Side-chain swaps in a minibinder for a GCN5 family acetyltransferase

The target is a GCN5 family acetyltransferase from Gammaproteobacteria, possibly a single domain of it.

Target sequence: MIRKYSEKDIESVLHVWLKTSIKAHNFIPPEFWESELESMRNIYIPASELFVYEQDSNVVGFYALKDNELAAIFLLPECQGHGVGKQLLSHAKEQREELRLTVYKENRASYDFYLSQGFKVINEEVGQKTGHLQYVMISGS

Starting binder, 64 residues: EEELERELEYFLGSGMRPDSFEGEKLVNKIVAMYKAKPPKSKKVRGLYPRLQEYIKKNAKRFPQ

Here is the predicted structure of the unmutated complex.
């Protein structure tokens, strides 16, 4: 079930974020994601509004919002394919009139997912820290 | 404690973005120093909430 993040969830959220980021981005060295772990803890998670998906008392997914920007849907690979990603995204859409996100072009699975959910590409940018191309997408709401 | 105060004042006065490569390193250094030896000085303890507020206002992008 989806609920608001609390500080007790920090280690679970970091685990989900790291595992999913590495898995989804085989074109980026895992050392990059590992190097951002403390920044996630100290900077980005505290500055964001998070909601977690809890299953059998375990956090298995989450999303984060900063203003109207969505930091993607993070869901453990073993929990995918059961509609949890769609539930998280629908919940996020209820929080804002319009959502904006970036997704790596080479992350085909996530790109296809957002397209299927009504997002449209409005721009392209190069990831400043990674050097890889990203699409900027907005919800069609 | 003097080093922590110096780093806090430098970061807060610099205009450095907390979501830049250099900003992330400095924030993580400051947080590590704070956690390892929490300051007793009211001045330095007062600066730490200002750091947190600055980060909240200025960090815009989740790592991607």

The site includes a helical stretch of the target, with polar Ser39 and Asn42 beside hydrophobic Met40, Ile43 and Tyr44, along with strand and loop residues such as Ala64, Lys66, Ala71, Phe74 and Lys129. The binder meets it with its second and third helices and its loops, including the C-terminal tail.

Every structure and binding outcome here is computed, not measured. Each variant makes swaps in the template, the best binder so far, and is compared with it.

What happens to binding when the binder carries alanine in place of Phe21 and glutamine in place of Glu24, both in helix 2?

Result: Binding is predicted to deteriorate. Phe21 only grazes target Lys129, and alanine makes no lasting contact. Gln24 still hydrogen-bonds to target Tyr44, but it stops packing against target Ser39 and trades a salt bridge with Lys129 for a hydrogen bond. Binder Asp19 also loses its backbone hydrogen bond to that lysine. The lost charge pairing may matter, though the two swaps cannot be separated.

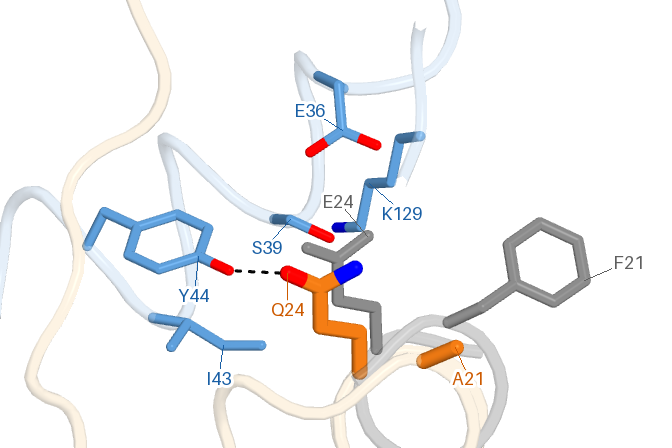
Alanine in place of Phe21 and glutamine in place of Glu24 near target Tyr44 and Lys129, with old side chains gray, new ones orange and target residues blue. Dashes in these pictures mark polar contacts in a single prediction; some don't hold up in repeat predictions, and the text doesn't count them.

Does arginine in place of Lys35, in helix 2, undermine what the template does well?

Result: No, predicted binding keeps pace, and the template stays. Lys35 brushes target Arg41 and Asn42. Arginine gains a hydrogen bond to Asn42 but brings its positive charge close to Arg41, so the effects may cancel.

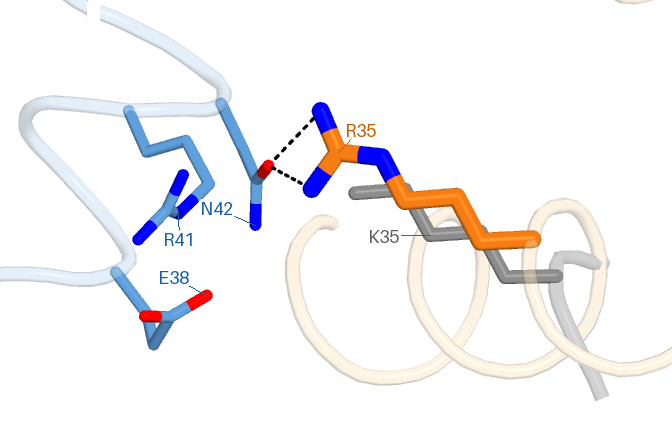
Arginine in place of Lys35, beside target Glu38, Arg41 and Asn42.

If helix 2 carried histidine in place of Asn28, would binding get stronger?

Result: No, it is expected to weaken. Asn28 rests against target Glu38 and hydrogen-bonds to target Ser39 and Asn42. The variant cannot be placed reliably, perhaps because a ring fits poorly where a small amide serves both partners.

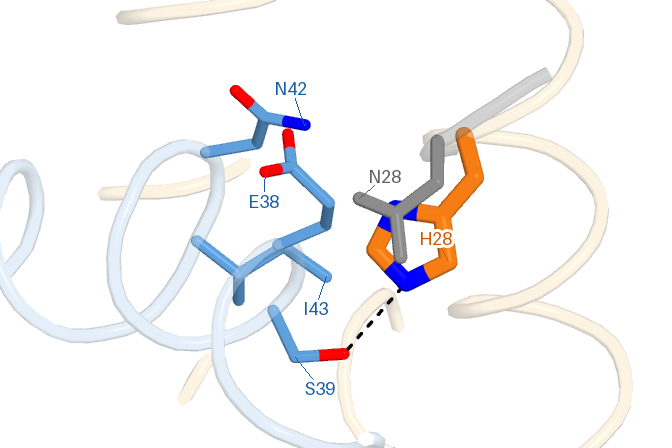
Histidine in place of Asn28, with target Glu38, Ser39 and Asn42.

Up, down or flat: binding with asparagine in place of Asp19 and tyrosine in place of Phe62?

Result: Far down, by prediction. In the template's loops, Asp19 touches target Tyr44 and Lys129, while Phe62 nestles among target Met40, Tyr44, Ala64, Ala71 and Phe74. The variant has no dependable binding pose. Adding a hydroxyl to that greasy pocket or removing a negative charge near the lysine could each be responsible.

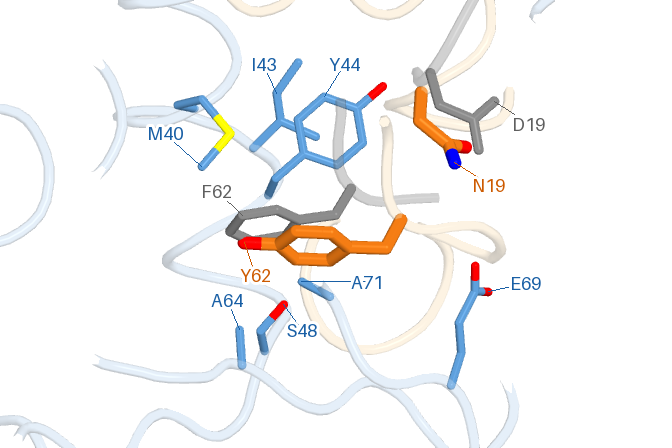
Tyrosine in place of Phe62 and asparagine in place of Asp19, with target Met40, Tyr44 and Ala71.

What happens to binding with aspartate in place of Glu24?

Result: Modelled binding deteriorates. Glu24 lies along target Ser39, Ile43 and Tyr44 and pairs with target Lys129, whereas the variant's placement is uncertain. Aspartate keeps the charge but is one carbon shorter, which suggests that reach matters.

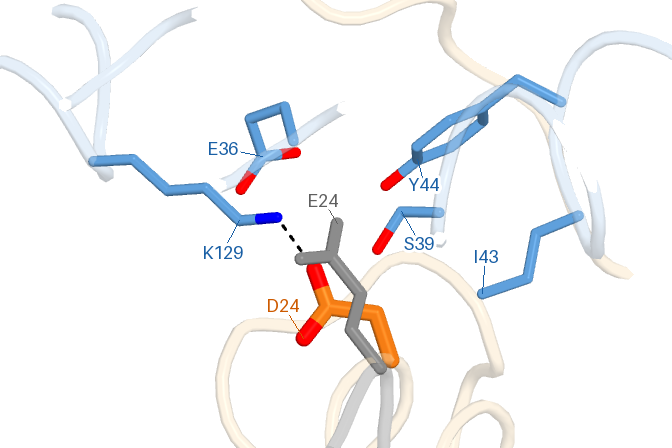
Aspartate in place of Glu24, near target Ser39, Tyr44 and Lys129.

Does arginine in place of Asn28 undermine the template's hold on the target?

Result: Yes, the predicted loss is large. The hydrogen bonds to target Ser39 and Asn42 give way to an unresolved interface. Arginine might seem a good partner for target Glu38, but like histidine it may be too big for this spot.

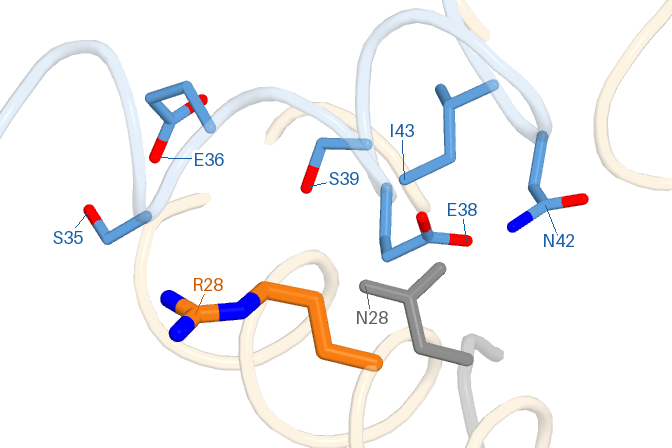
Arginine in place of Asn28, among target Glu36, Glu38, Ser39 and Asn42.

If the binder carried tyrosine in place of Glu24, would it bind more strongly?

Result: No, it is predicted to bind far more weakly. No trustworthy pose emerges. Tyrosine removes a negative charge near target Glu36, but the bulky, neutral ring cannot form the salt bridge to target Lys129, which appears to count for more.

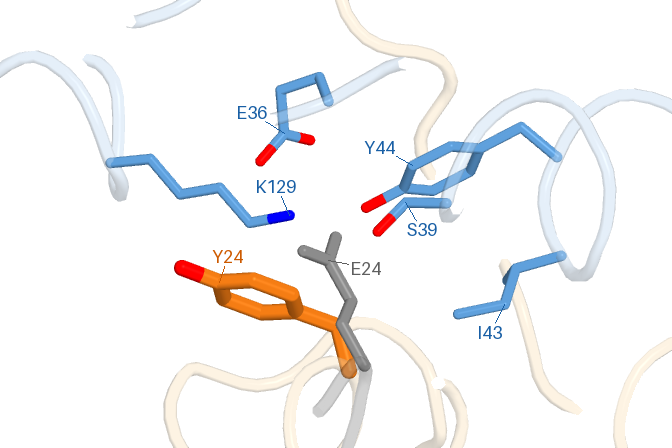
Tyrosine in place of Glu24, with target Glu36, Tyr44 and Lys129.

Up, down or flat: binding with phenylalanine in place of Glu24, alanine in place of Arg61, isoleucine in place of Phe62 and leucine in place of Pro63?

Result: Sharply down in the prediction. The swaps remove the charges that pair with target Lys129 and Glu125 and reshape the tail where it covers target Met40 and Tyr44. The new contacts cannot be read reliably and no single swap can be blamed, though earlier variants make position 24 a suspect.

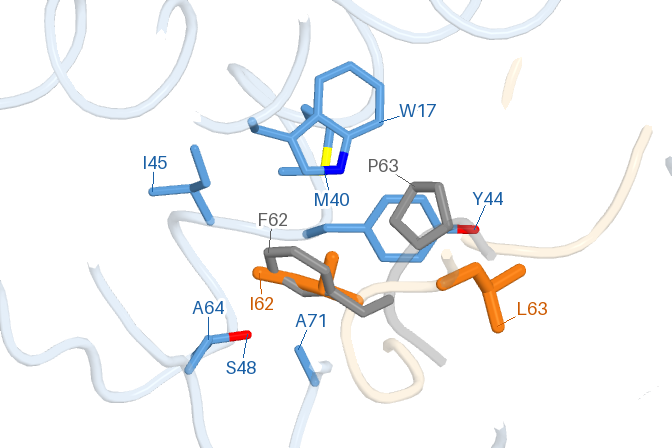
Isoleucine in place of Phe62 and leucine in place of Pro63, near target Trp17, Met40 and Tyr44.

What happens when the tail carries isoleucine in place of Phe62 and asparagine in place of Gln64?

Result: Computed binding stays about level, so the starting design remains the template. Ile62 occupies the same hydrophobic pocket, gaining target Ile45 and losing target Phe74. Gln64's backbone hydrogen bond to target Tyr104 gives way to one between Asn64 and the backbone of target Thr102. Binder Arg61 switches its salt bridge from target Glu125 to Glu69, and binder Pro63 leaves target Met40. Gains and losses seem to balance.

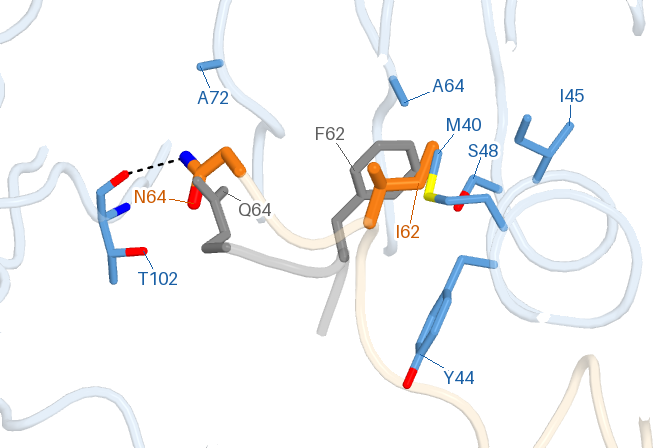
Isoleucine in place of Phe62 and asparagine in place of Gln64, with target Met40, Ile45 and Thr102.

Do tyrosine in place of Glu24 and proline in place of Asn28 undermine the template?

Result: Yes, predicted binding falls steeply. The side chains that hydrogen-bond to target Ser39, Asn42 and Tyr44 are replaced, and the binder finds no convincing position. Proline, lacking a backbone amide hydrogen, may also distort helix 2.

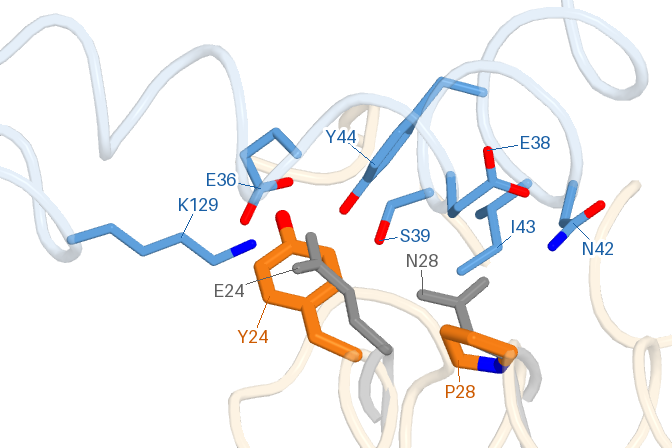
Tyrosine in place of Glu24 and proline in place of Asn28, laid onto the template's pose near target Ser39, Asn42 and Tyr44.

Would binding get stronger with threonine in place of Val31, glutamate in place of Gly46, asparagine in place of Arg61 and isoleucine in place of Phe62?

Result: Yes, it is predicted to strengthen, and this variant becomes the template. In helix 2, Thr31 leans on target Asn42 as valine does. Position 46, in helix 3, has no stable target contact either way.

The larger changes are in the tail. Arg61 pairs with target Glu125 but sits near positively charged target Arg100. The smaller, neutral Asn61 instead hydrogen-bonds to the target's Ser48 and Glu69 backbone and rests against its Lys66 and Ala71. Ile62 gives up target Ala71 and adds target Ile45 and Leu50, while binder Gln64 settles against target Ala72 and Phe74. A better-seated tail is a plausible cause, but no swap can take sole credit.

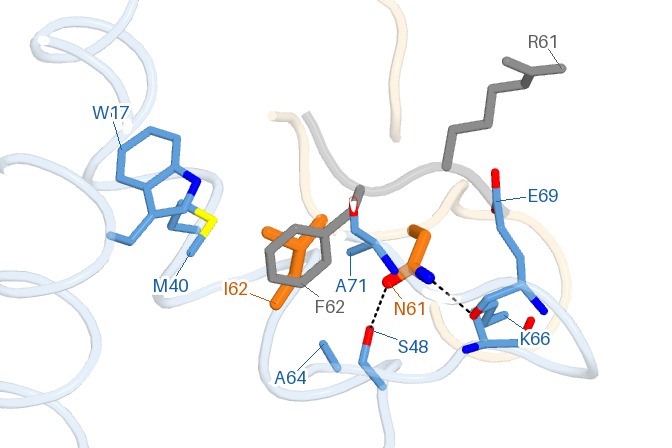
Isoleucine in place of Phe62 and asparagine in place of Arg61, with target Met40, Ser48, Lys66 and Glu69.

Up, down or flat: binding with threonine in place of Asn61 and serine in place of Gln64?

Result: Up, as modelled, and both swaps join the template. Thr61 lies against target Glu69 and Ala71 without asparagine's hydrogen bonds. Ser64 keeps the hydrogen bond to the target's Ala71 backbone and the contact with its Phe74, but lets go of target Ala72 and Thr102. Binder Ile62 loses target Leu50. Compact side chains may suit the tail, but these mostly lost contacts do not explain the gain.

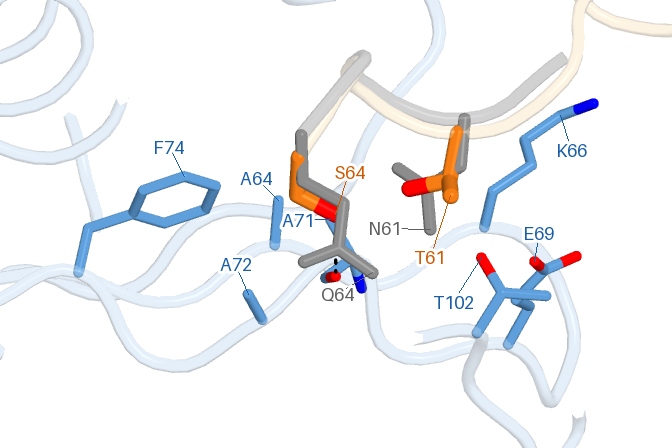
Serine in place of Gln64 and threonine in place of Asn61, beside target Glu69, Ala71 and Phe74.

What happens to binding with arginine in place of Glu24 and serine in place of Asn28?

Result: It is expected to deteriorate greatly. The variant's pose is unresolved. Arginine would put a positive charge where glutamate pairs with target Lys129, and serine may be too short to span target Ser39 and Asn42.

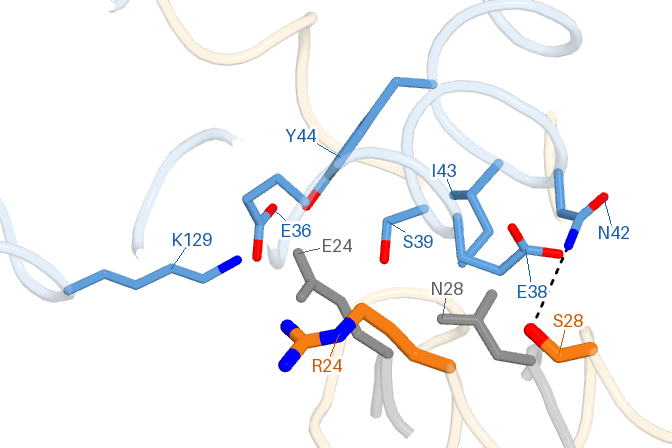
Arginine in place of Glu24 and serine in place of Asn28, with target Ser39, Asn42 and Lys129.

Does aspartate in place of Glu1, at the binder's N-terminus, undermine the template?

Result: No, predicted binding improves, and the swap is carried forward. Neither residue makes steady contact with the target, so the interface offers no explanation.

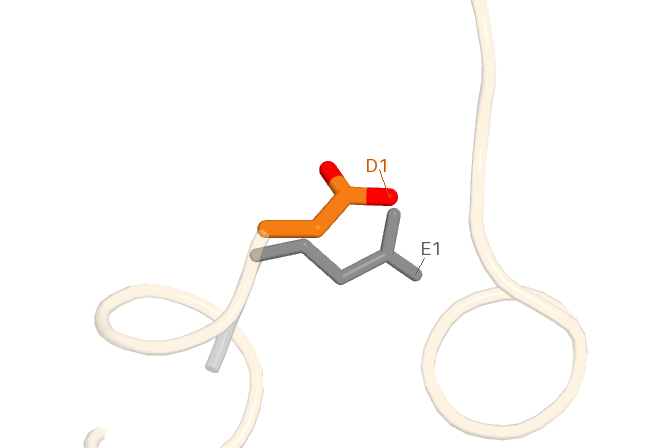
Aspartate in place of Glu1, with no target residue near enough to draw.

Would binding get stronger with valine in place of Ile55, methionine in place of Lys56, threonine in place of Lys60 and aspartate in place of Thr61?

Result: No, it is computed to be much weaker. In helix 3, Val55 still touches target Ile43, and Met56 keeps the backbone hydrogen bond to target Lys66 while adding target Ala47. Position 60 only skims the target either way. Asp61 retains threonine's packing but sets a negative charge beside target Glu69. Binder Ala59 loses its backbone hydrogen bond to target Lys66, and binder Ile62 leaves target Phe74. Repulsion may unsettle the tail, though the other swaps could contribute.

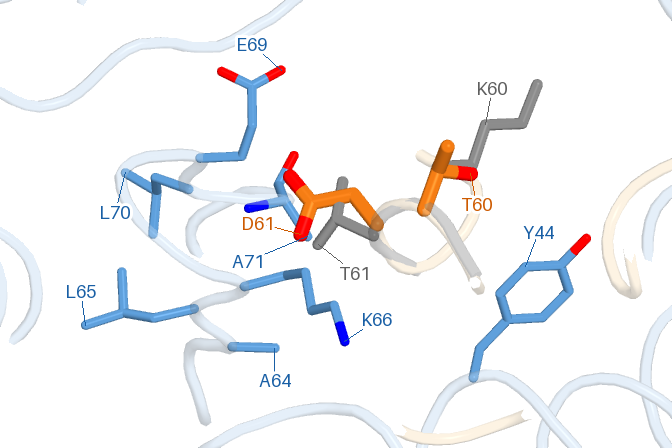
Aspartate in place of Thr61 and threonine in place of Lys60, near target Lys66, Glu69 and Ala71.

Up, down or flat: binding with isoleucine in place of Asp19, methionine in place of Lys56, aspartate in place of Pro63 and leucine in place of Ser64?

Result: Far down, according to the prediction. In the template these positions make backbone-mediated hydrogen bonds with target Lys129, Lys66, Trp17 and Ala71, respectively. The variant cannot be positioned with confidence. Losing proline's rigidity or enlarging the last residue might dislodge the tail, but the cause is not isolated.

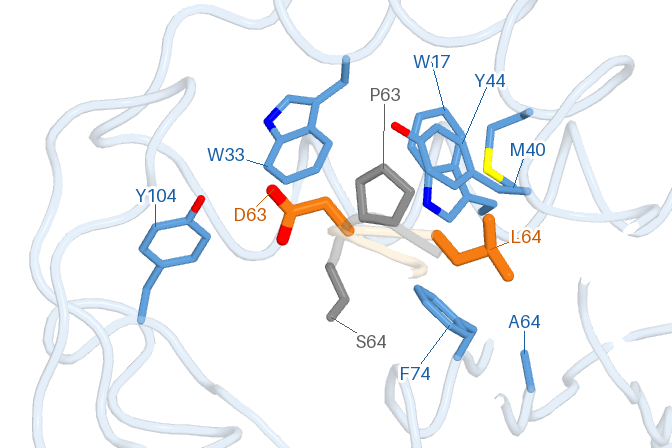
Leucine in place of Ser64 and aspartate in place of Pro63, laid onto the template's pose near target Trp17, Tyr44 and Phe74.

The best design overall is the template carrying Asp1, Thr31, Glu46, Thr61, Ile62 and Ser64. It is predicted to bind far better than the starting design, with a confidently modelled interface.

Final sequence: DEELERELEYFLGSGMRPDSFEGEKLVNKITAMYKAKPPKSKKVRELYPRLQEYIKKNAKTIPS

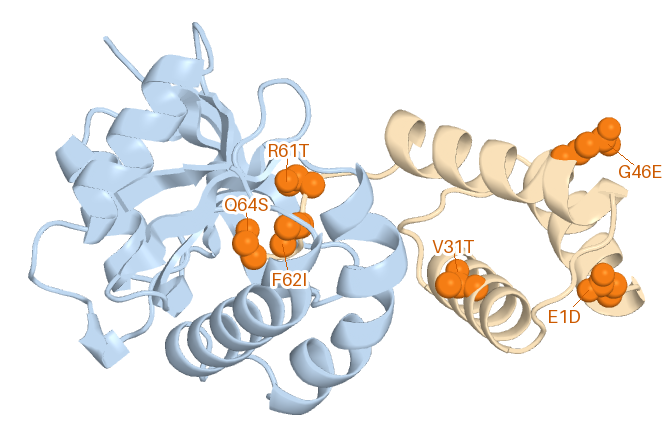
The whole final complex, with the target pale blue, the binder pale orange and side chains that differ from the start as orange spheres.

For this target, the predictions favor a binder whose second helix keeps Glu24, long and negative enough to engage target Tyr44 and Lys129, and Asn28, a small amide linking target Ser39 and Asn42. Every variant that alters either fares worse. Around them, binder Val27 and Ile55 cover target Ile43, and binder Asp19 meets target Tyr44 and Lys129. In the tail, the predictions favor a hydrophobic residue at 62, isoleucine or phenylalanine, for the pocket around target Met40, Tyr44 and Phe74, with small, neutral polar residues at 61 and 64 and proline retained at 63.

They argue against shortening or neutralizing binder residue 24 and against enlarging residue 28. More tentatively, since these swaps come only in combinations, they disfavor a hydroxyl on the ring at binder position 62, an acid at 61 beside target Glu69, and the loss of binder Asp19.